Interviewer: The target is the DUF551 domain-containing protein from Enterobacterales, and the sequence used may be only one domain of it.
Target sequence: MKWIKCSDRMPDINTWVLVAIGGRVVISANYRQWEGAKTEKGRAPRFKDLRGIIRGVTHWMPLPEPPSE
The binder is a minibinder of 89 residues.
Starting binder sequence: SKEKEKLVEEMFEIFIEILKEDGIPVTDDIVDVSKSSKDALHSAVEEAVESYIDDDALEDKLIALMRENLSTGNLKELREKALKVLEEN

The two are predicted to dock like this:
Amino acid sequence: MKWIKCSDRMPDINTWVLVAIGGRVVISANYRQWEGAKTEKGRAPRFKDLRGIIRGVTHWMPLPEPPSE
Amino acid sequence: SKEKEKLVEEMFEIFIEILKEDGIPVTDDIVDVSKSSKDALHSAVEEAVESYIDDDALEDKLIALMRENLSTGNLKELREKALKVLEEN
């Protein structure tokens, strides 16, 4: 698996992925869009997890498959 | 005004949707703040406000007010305070 630069392409909307922040932090995040938002800023897709918006994401990659057991 | 009341209603609908998606239950406009992630609560406020408010100064003021007044978990009270901010600006 290879890291994908956000400058090259972004994941599909509403897809959970691994994200790299500042080159050292790796966490999972959802690439979430609120299509009903009234402002362009609010409609912009963003990486977020259960604690909120994740800033500073430079790379992402698909999540590995979960363990079979 | 009716326009501002409608804006607040719509903004709080998305606020509640965000809270529920982030695992924070909302029942009868009540949130159990003591058992909820503060980061998730604060982020949901920011996301909801930025979805409906274009004015940067008003956005910042409304976010600060909502974050400061979340402690009771009473969203009816929070709506009233948010509406007051909008009516004053």
Structures and effects alike are computed from models and interface scores, not measured by experiment. The first step combines K20R, E21S and S51A. What do those residues do beforehand?

Designer: K20 and E21 sit on the binder's helix 1. K20 has no steady contact, while E21 lies against the target's R32 and W34 and forms a salt bridge with R32. On helix 2, S51 rests on the target's A37, and its backbone hydrogen-bonds with the backbone of K38 and T39. Together the edits are predicted to be advantageous, so all three are carried forward. R20 still touches nothing steadily, S21 only grazes the target's R32, W34 and L50, and A51 keeps every contact S51 had. Alanine probably suits that close-packed spot because it is small and needs no polar partner, but the gain can't be assigned to one edit.

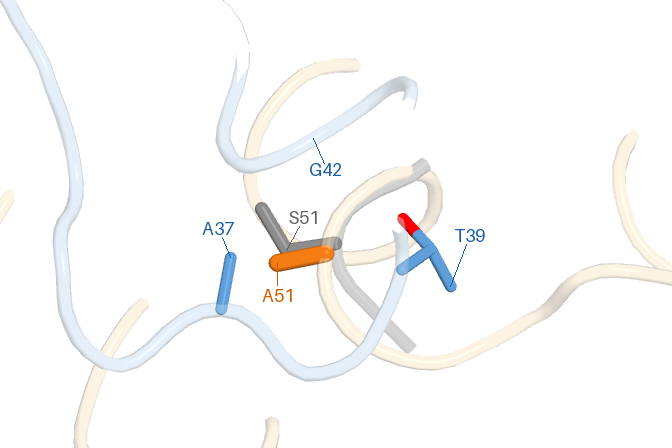
S51A beside the target's A37, T39 and G42, with the old side chain gray, the new one orange and the target's residues blue. In every panel, a dashed line is a polar contact in that particular model; only those that persist from model to model count as bonds in the text.

Interviewer: The next step tries E17D, I53Q and D56L on that incumbent.

Designer: E17, on helix 1, rests on the target's W34. I53, in the loop after helix 2, just brushes T39, and D56, at helix 3, has no steady contact. The set is predicted to be strongly damaging, and the incumbent stays. The model no longer settles on a clear placement for the binder, so there are no new contacts to read. One possible factor is that aspartate is shorter than glutamate and reaches less far toward W34.

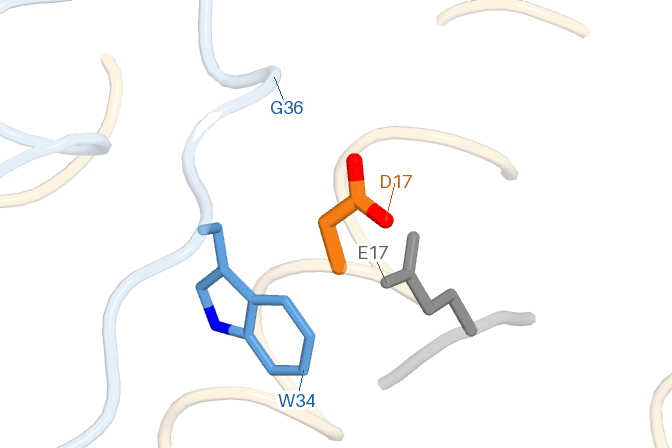
E17D, laid onto the earlier design's pose, near the target's W34 and G36.

Interviewer: Now D22F, D39E and E47Q.

Designer: D22, on helix 1, pairs with the target's K48 and touches L50. D39, on helix 2, lies against R51. E47, also on helix 2, hydrogen-bonds to W34, forms a salt bridge with K48 and rests on I53. The calculation strongly disfavors this combination, which is dropped. The placement becomes uncertain again. Two of the edits remove a negative charge that faced the target's K48, which may be part of the cost.

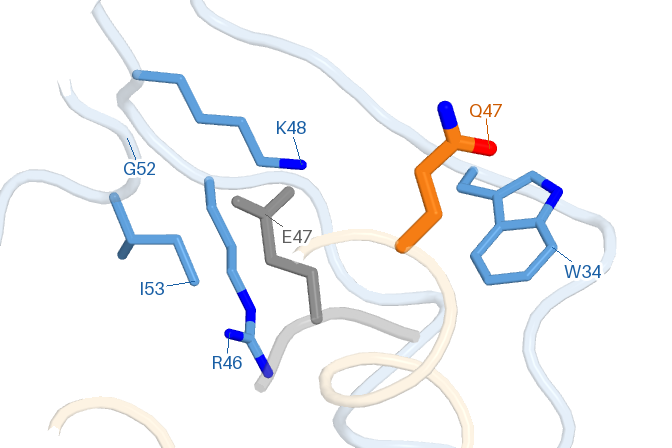
E47Q near the target's W34, R46, K48, G52 and I53.

Interviewer: The following step is K2E, D39Q and A40V.

Designer: K2, near the start of helix 1, touches nothing steadily. On helix 2, D39 lies against the target's R51, and A40 both packs there and pairs with R51 backbone to backbone. Predicted affinity falls sharply, and the incumbent is kept. Q39 still meets R51, but V40 now leans on L50 and its backbone pairing is gone. Nearby, S43 loses its hydrogen bond to the backbone of I53 and E46 its salt bridge with R55, though D22 and E47 both gain salt bridges with R32. Valine's extra bulk may not fit where alanine did.

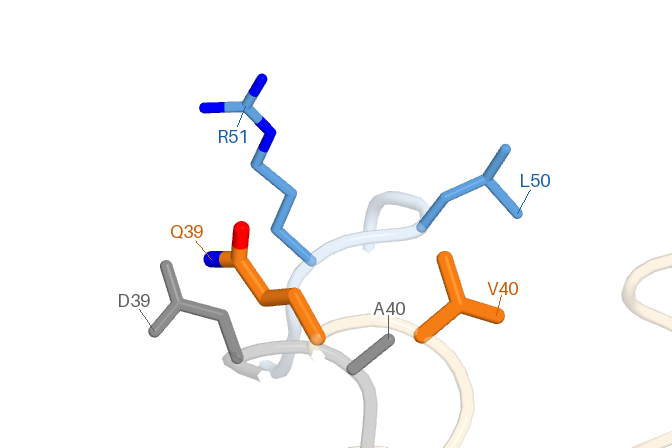
A40V and D39Q beside the target's L50 and R51.

Interviewer: Next come I18M, A40E and E50W.

Designer: I18, on helix 1, packs against the target's W34, and A40 has the R51 contacts just described. E50, on helix 2, makes a salt bridge with R46, rests on K41 and hydrogen-bonds to T39 through its own backbone. This set is predicted to bind far more weakly, so it is not carried forward. No reliable pose comes out. Tryptophan at 50 is larger and has no charge to offer R46, a plausible part of the problem.

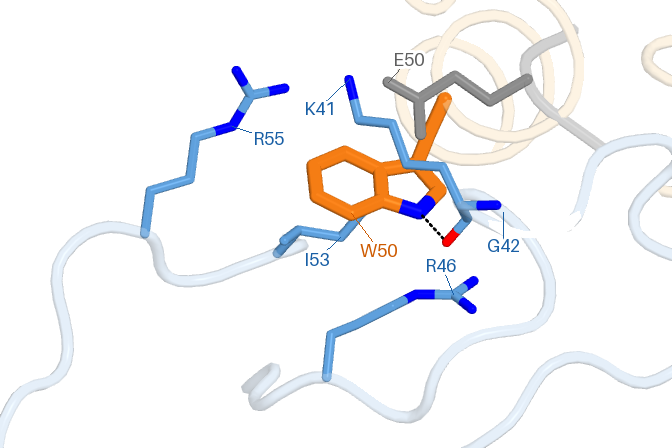
E50W near the target's K41, G42, R46, I53 and R55.

Interviewer: Then E17G, E50Q and Y52F.

Designer: E17 rests on the target's W34, E50 holds R46, K41 and T39 as before, and Y52, near the end of helix 2, lies over K38. The trio is predicted to be damaging, though less drastically than the previous set, and the incumbent stands. G17 loses its steady contact. Q50 keeps T39 and K41 but not the salt bridge with R46, which E47 picks up instead. F52 still covers K38. Losing a side chain at 17 and a charge at 50 could both weaken the fit.

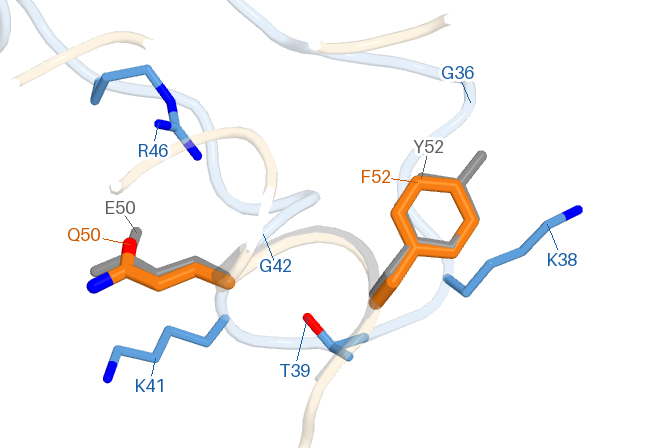
E50Q and Y52F near the target's G36, K38, T39, K41, G42 and R46.

Interviewer: D39G is tried alone this time. What does D39 offer?

Designer: It lies against the target's R51 from helix 2. On its own, the edit is predicted to bind more weakly, and D39 remains. G39 merely grazes L50, while D22 loses its touch on L50 and A40 its packing on R51. D22 does gain a salt bridge with R32, and E47 gains packing on K48. Glycine has no side chain to cover R51, and that probably matters here.

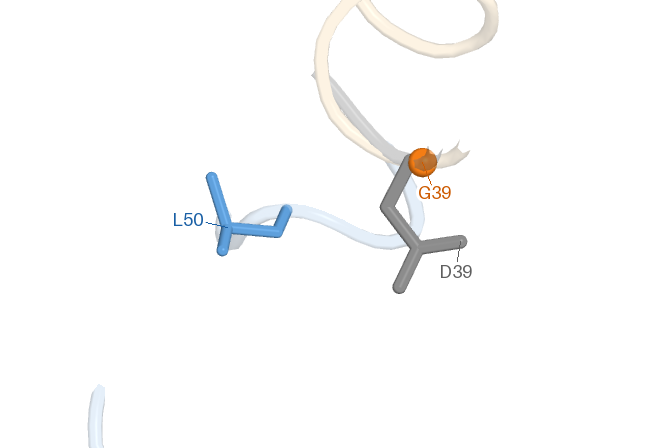
D39G near the target's L50, with the old binder laid onto the new pose.

Interviewer: Another single edit follows, I14F.

Designer: I14, on helix 1, only grazes the target's W34 and A37. The calculation favors phenylalanine, and I14F joins the incumbent. F14 now packs properly on W34. Elsewhere, E47 gains a salt bridge with R46 and packing on K48, and E50 touches G42. An aromatic ring is a natural partner for tryptophan, and since nothing else changed, the predicted gain belongs to this edit.

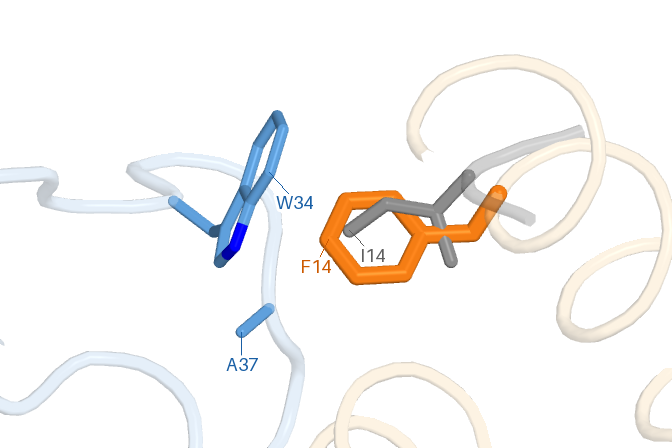
I14F beside the target's W34 and A37.

Interviewer: With F14 in place, the next step is F14P, D39E and A51S.

Designer: F14 packs on the target's W34, D39 now only brushes R51, and A51 rests on A37 with its backbone paired to K38 and T39. Together these edits are predicted to be severely damaging, and none is kept. The pose can't be placed with confidence. Proline removes the aromatic ring and tends to disrupt a helix, so it is a likely contributor, though the step doesn't isolate it.

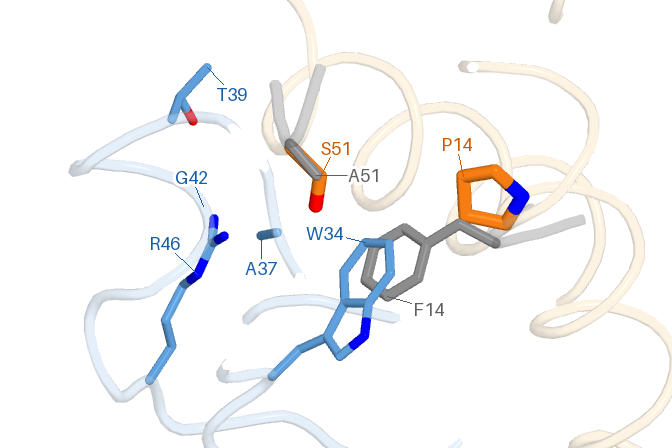
A51S and F14P near the target's W34, A37, T39, G42 and R46.

Interviewer: D39G returns here, alongside D54E and E59S.

Designer: D39 still just brushes the target's R51. D54, in the loop after helix 2, sits against T39, and E59, on helix 3, forms a salt bridge with K41. As a group, the edits are predicted to be advantageous, and all three enter the incumbent. G39 grazes R51 and G52, E54 keeps T39, and S59 touches nothing steadily. D56 takes over the salt bridge with K41, E46 gains one with R46, and S43 packs on I53. On the other side, D22 loses L50, E47 loses R46 and E50 loses G42. With K41 still paired to an acid, giving up E59 may cost little. D39G looked unfavorable alone in an earlier background, so its own share is unclear.

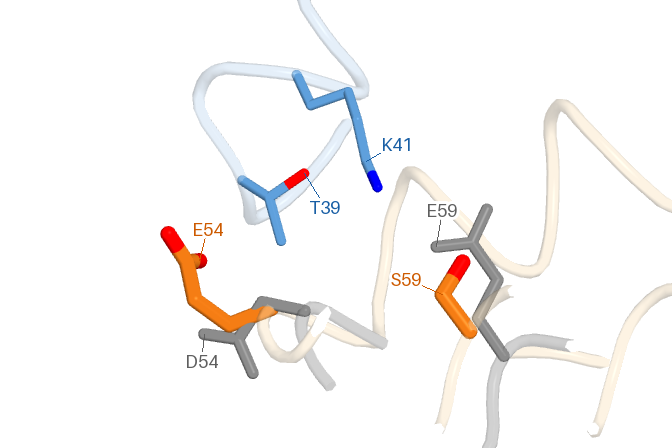
D54E and E59S near the target's T39 and K41.

Interviewer: What about E17K, E54P and L70I?

Designer: E17 now only brushes the target's W34, E54 sits against T39, and L70, in a loop, is away from the target. The set is disfavored by the calculation, and the incumbent is unchanged. Yet K17 packs on W34 and P54 keeps T39, so the contacts don't explain the loss. A positive charge facing a target surface rich in lysine and arginine is one possible reason.

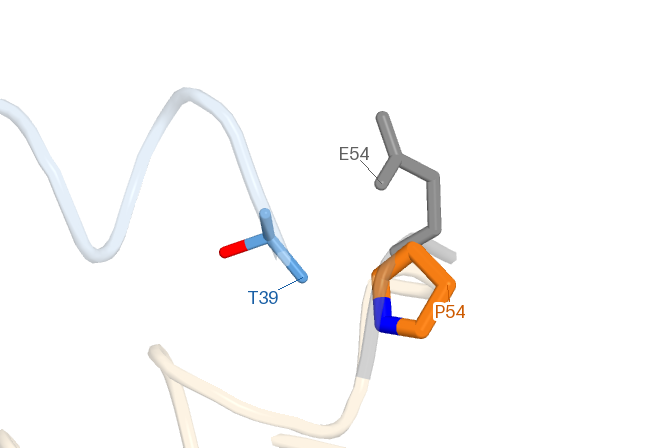
E54P beside the target's T39.

Interviewer: Now three helix 2 edits: S43D, E47N and A51D.

Designer: S43 packs on the target's G52 and I53, and its side chain hydrogen-bonds to the backbone of I53. E47 reaches W34, K48 and I53, with a salt bridge to K48. A51 fits against A37, its backbone paired with K38 and T39. Predicted affinity drops steeply, so the edits are discarded. The whole pose shifts: D43 loses steady contact, and N47 keeps only W34. D51 gains hydrogen bonds around K38 and T39, but A40 loses R51 and D22 loses K48. Asparagine is shorter than glutamate and uncharged, so it can't replace the salt bridge at 47.

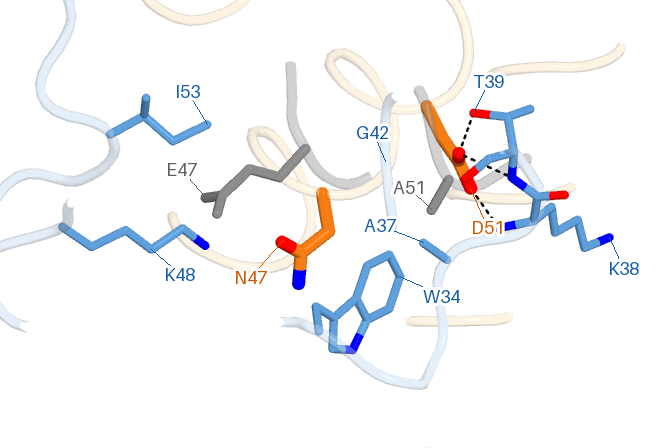
A51D and E47N near the target's W34, A37, K38, T39, G42, K48 and I53.

Interviewer: Another trio on the same helix: S43V, E46Q and E47Y.

Designer: S43 and E47 have the contacts just listed, and E46 forms salt bridges with the target's R46 and R55. This combination is predicted to be very damaging, and the incumbent holds. The model gives no dependable placement. Two acids facing basic residues are gone, and valine can't make serine's hydrogen bond, so lost polar pairing is a reasonable suspicion.

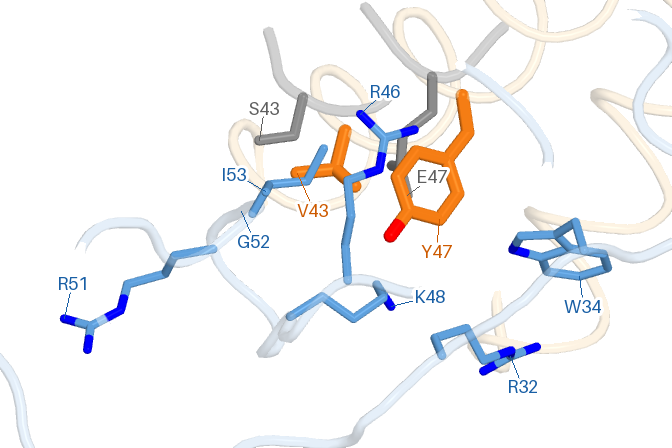
E47Y and S43V near the target's R32, W34, R46, K48, R51, G52 and I53.

Interviewer: And D22V, S43F and A51L?

Designer: D22 pairs with the target's K48, S43 holds G52 and I53, and A51 sits on A37. The calculation rejects the set by a wide margin, so nothing changes. Once more, no trustworthy pose emerges. Phenylalanine and leucine are much bulkier than the serine and alanine they replace, and crowding may be to blame.

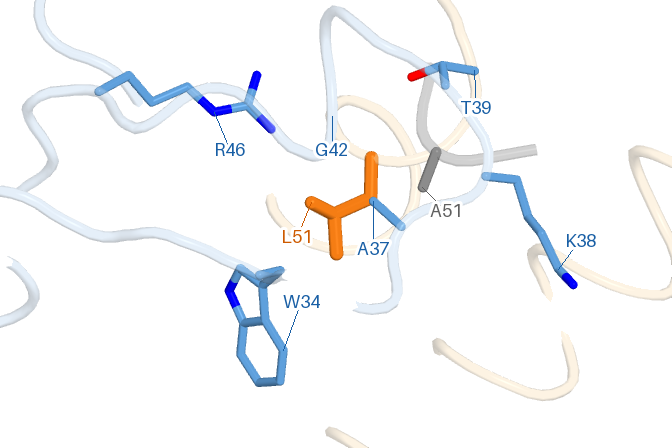
A51L near the target's W34, A37, K38, T39, G42 and R46.

Interviewer: E54P is now tested by itself.

Designer: E54 rests on the target's T39 from its loop. Alone, the edit is predicted to be tolerated, with affinity about the same, and E54 is retained. P54 still rests on T39. That contact evidently doesn't depend on a charge, and a loop can often accept proline.

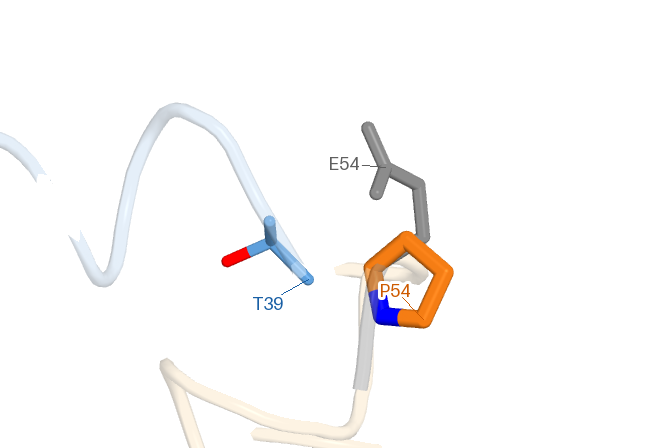
E54P, tested alone, beside the target's T39.

Interviewer: Next, D28V, A40V and E50I.

Designer: D28 lies in a loop without steady contact. A40 packs and pairs with the target's R51, while E50 holds R46, K41 and T39. The trio is predicted to bind much more weakly, and the incumbent remains. Its placement is unresolved. Isoleucine can't form the salt bridge with R46 that E50 provides, which probably contributes.

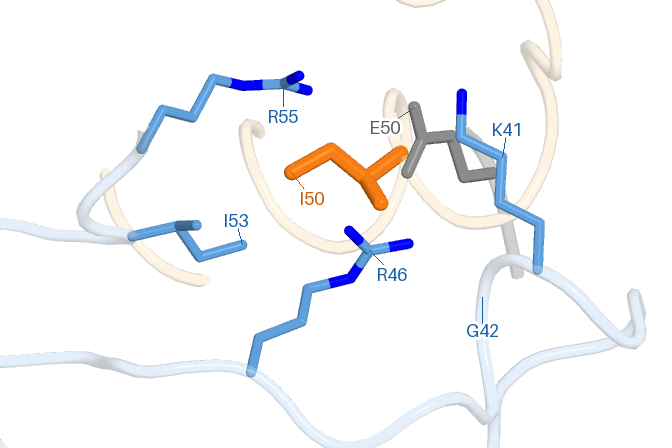
E50I near the target's K41, G42, R46, I53 and R55.

Interviewer: And K84E, out on helix 4?

Designer: K84 makes no steady contact with the target. The swap is predicted to be roughly neutral, and K84 stays. E84 doesn't touch the target either, though S37 now packs on R51. Distance from the interface probably explains the small effect.

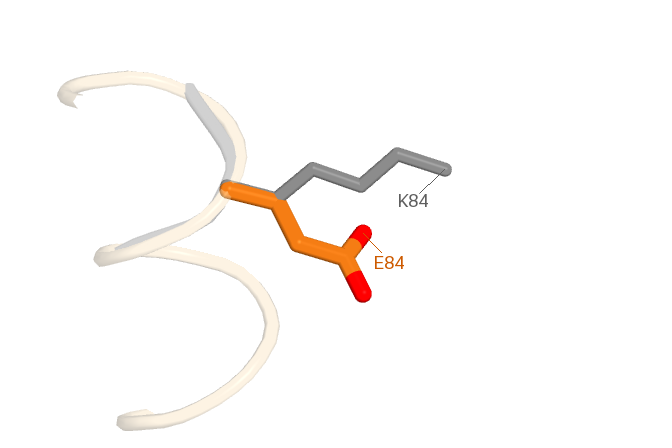
K84E on helix 4, with no target residue close enough to be drawn.

Interviewer: Which design finishes as the overall best?

Designer: The one formed when D39G, D54E and E59S joined K20R, E21S, S51A and I14F. It is predicted to bind far more tightly than the starting design.
Final binder sequence: SKEKEKLVEEMFEFFIEILRSDGIPVTDDIVDVSKSSKGALHSAVEEAVEAYIEDDALSDKLIALMRENLSTGNLKELREKALKVLEEN

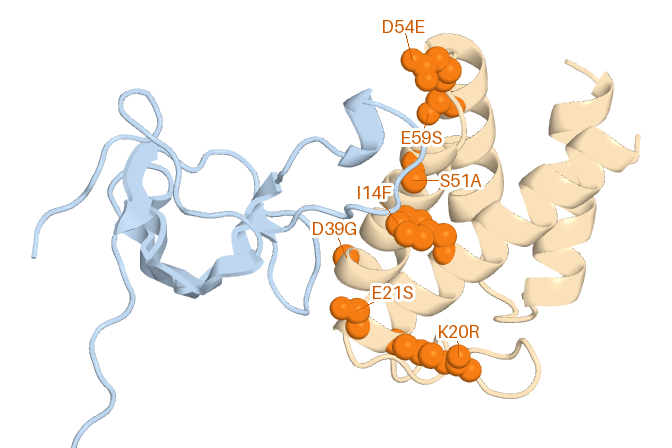
The whole final complex, with the target pale blue, the binder pale orange and the side chains that differ from the start shown as orange spheres.

Interviewer: So what does this target want from a binder?

Designer: The predictions favor an acidic helix 2 against a basic surface. E46, E47 and E50 face the target's R46, K48 and R55, with D22 on helix 1 also pairing with K48. Every replacement tried at these four positions sits in a losing set, so keeping the acids is the safer choice, though none was tested alone.

For the target's W34, they favor a hydrophobic patch on helix 1: F14, supported by a single-edit comparison, with I18 beside it. Proline at 14 is best avoided.

Where helix 2 comes closest, small residues are favored: A40 by R51, S43 by G52 and I53, and A51 by A37. Larger side chains at all three appear only in losing sets, so bulk there is a risk, not a proven fault. S43 also offers a hydrogen bond that valine and phenylalanine can't.

Other places look more forgiving. Position 54 accepts glutamate or proline against T39, and K41 can be paired by D56 without E59. Position 39 depends on its surroundings: glycine is disfavored alone in one background, yet part of a favored set in a later one.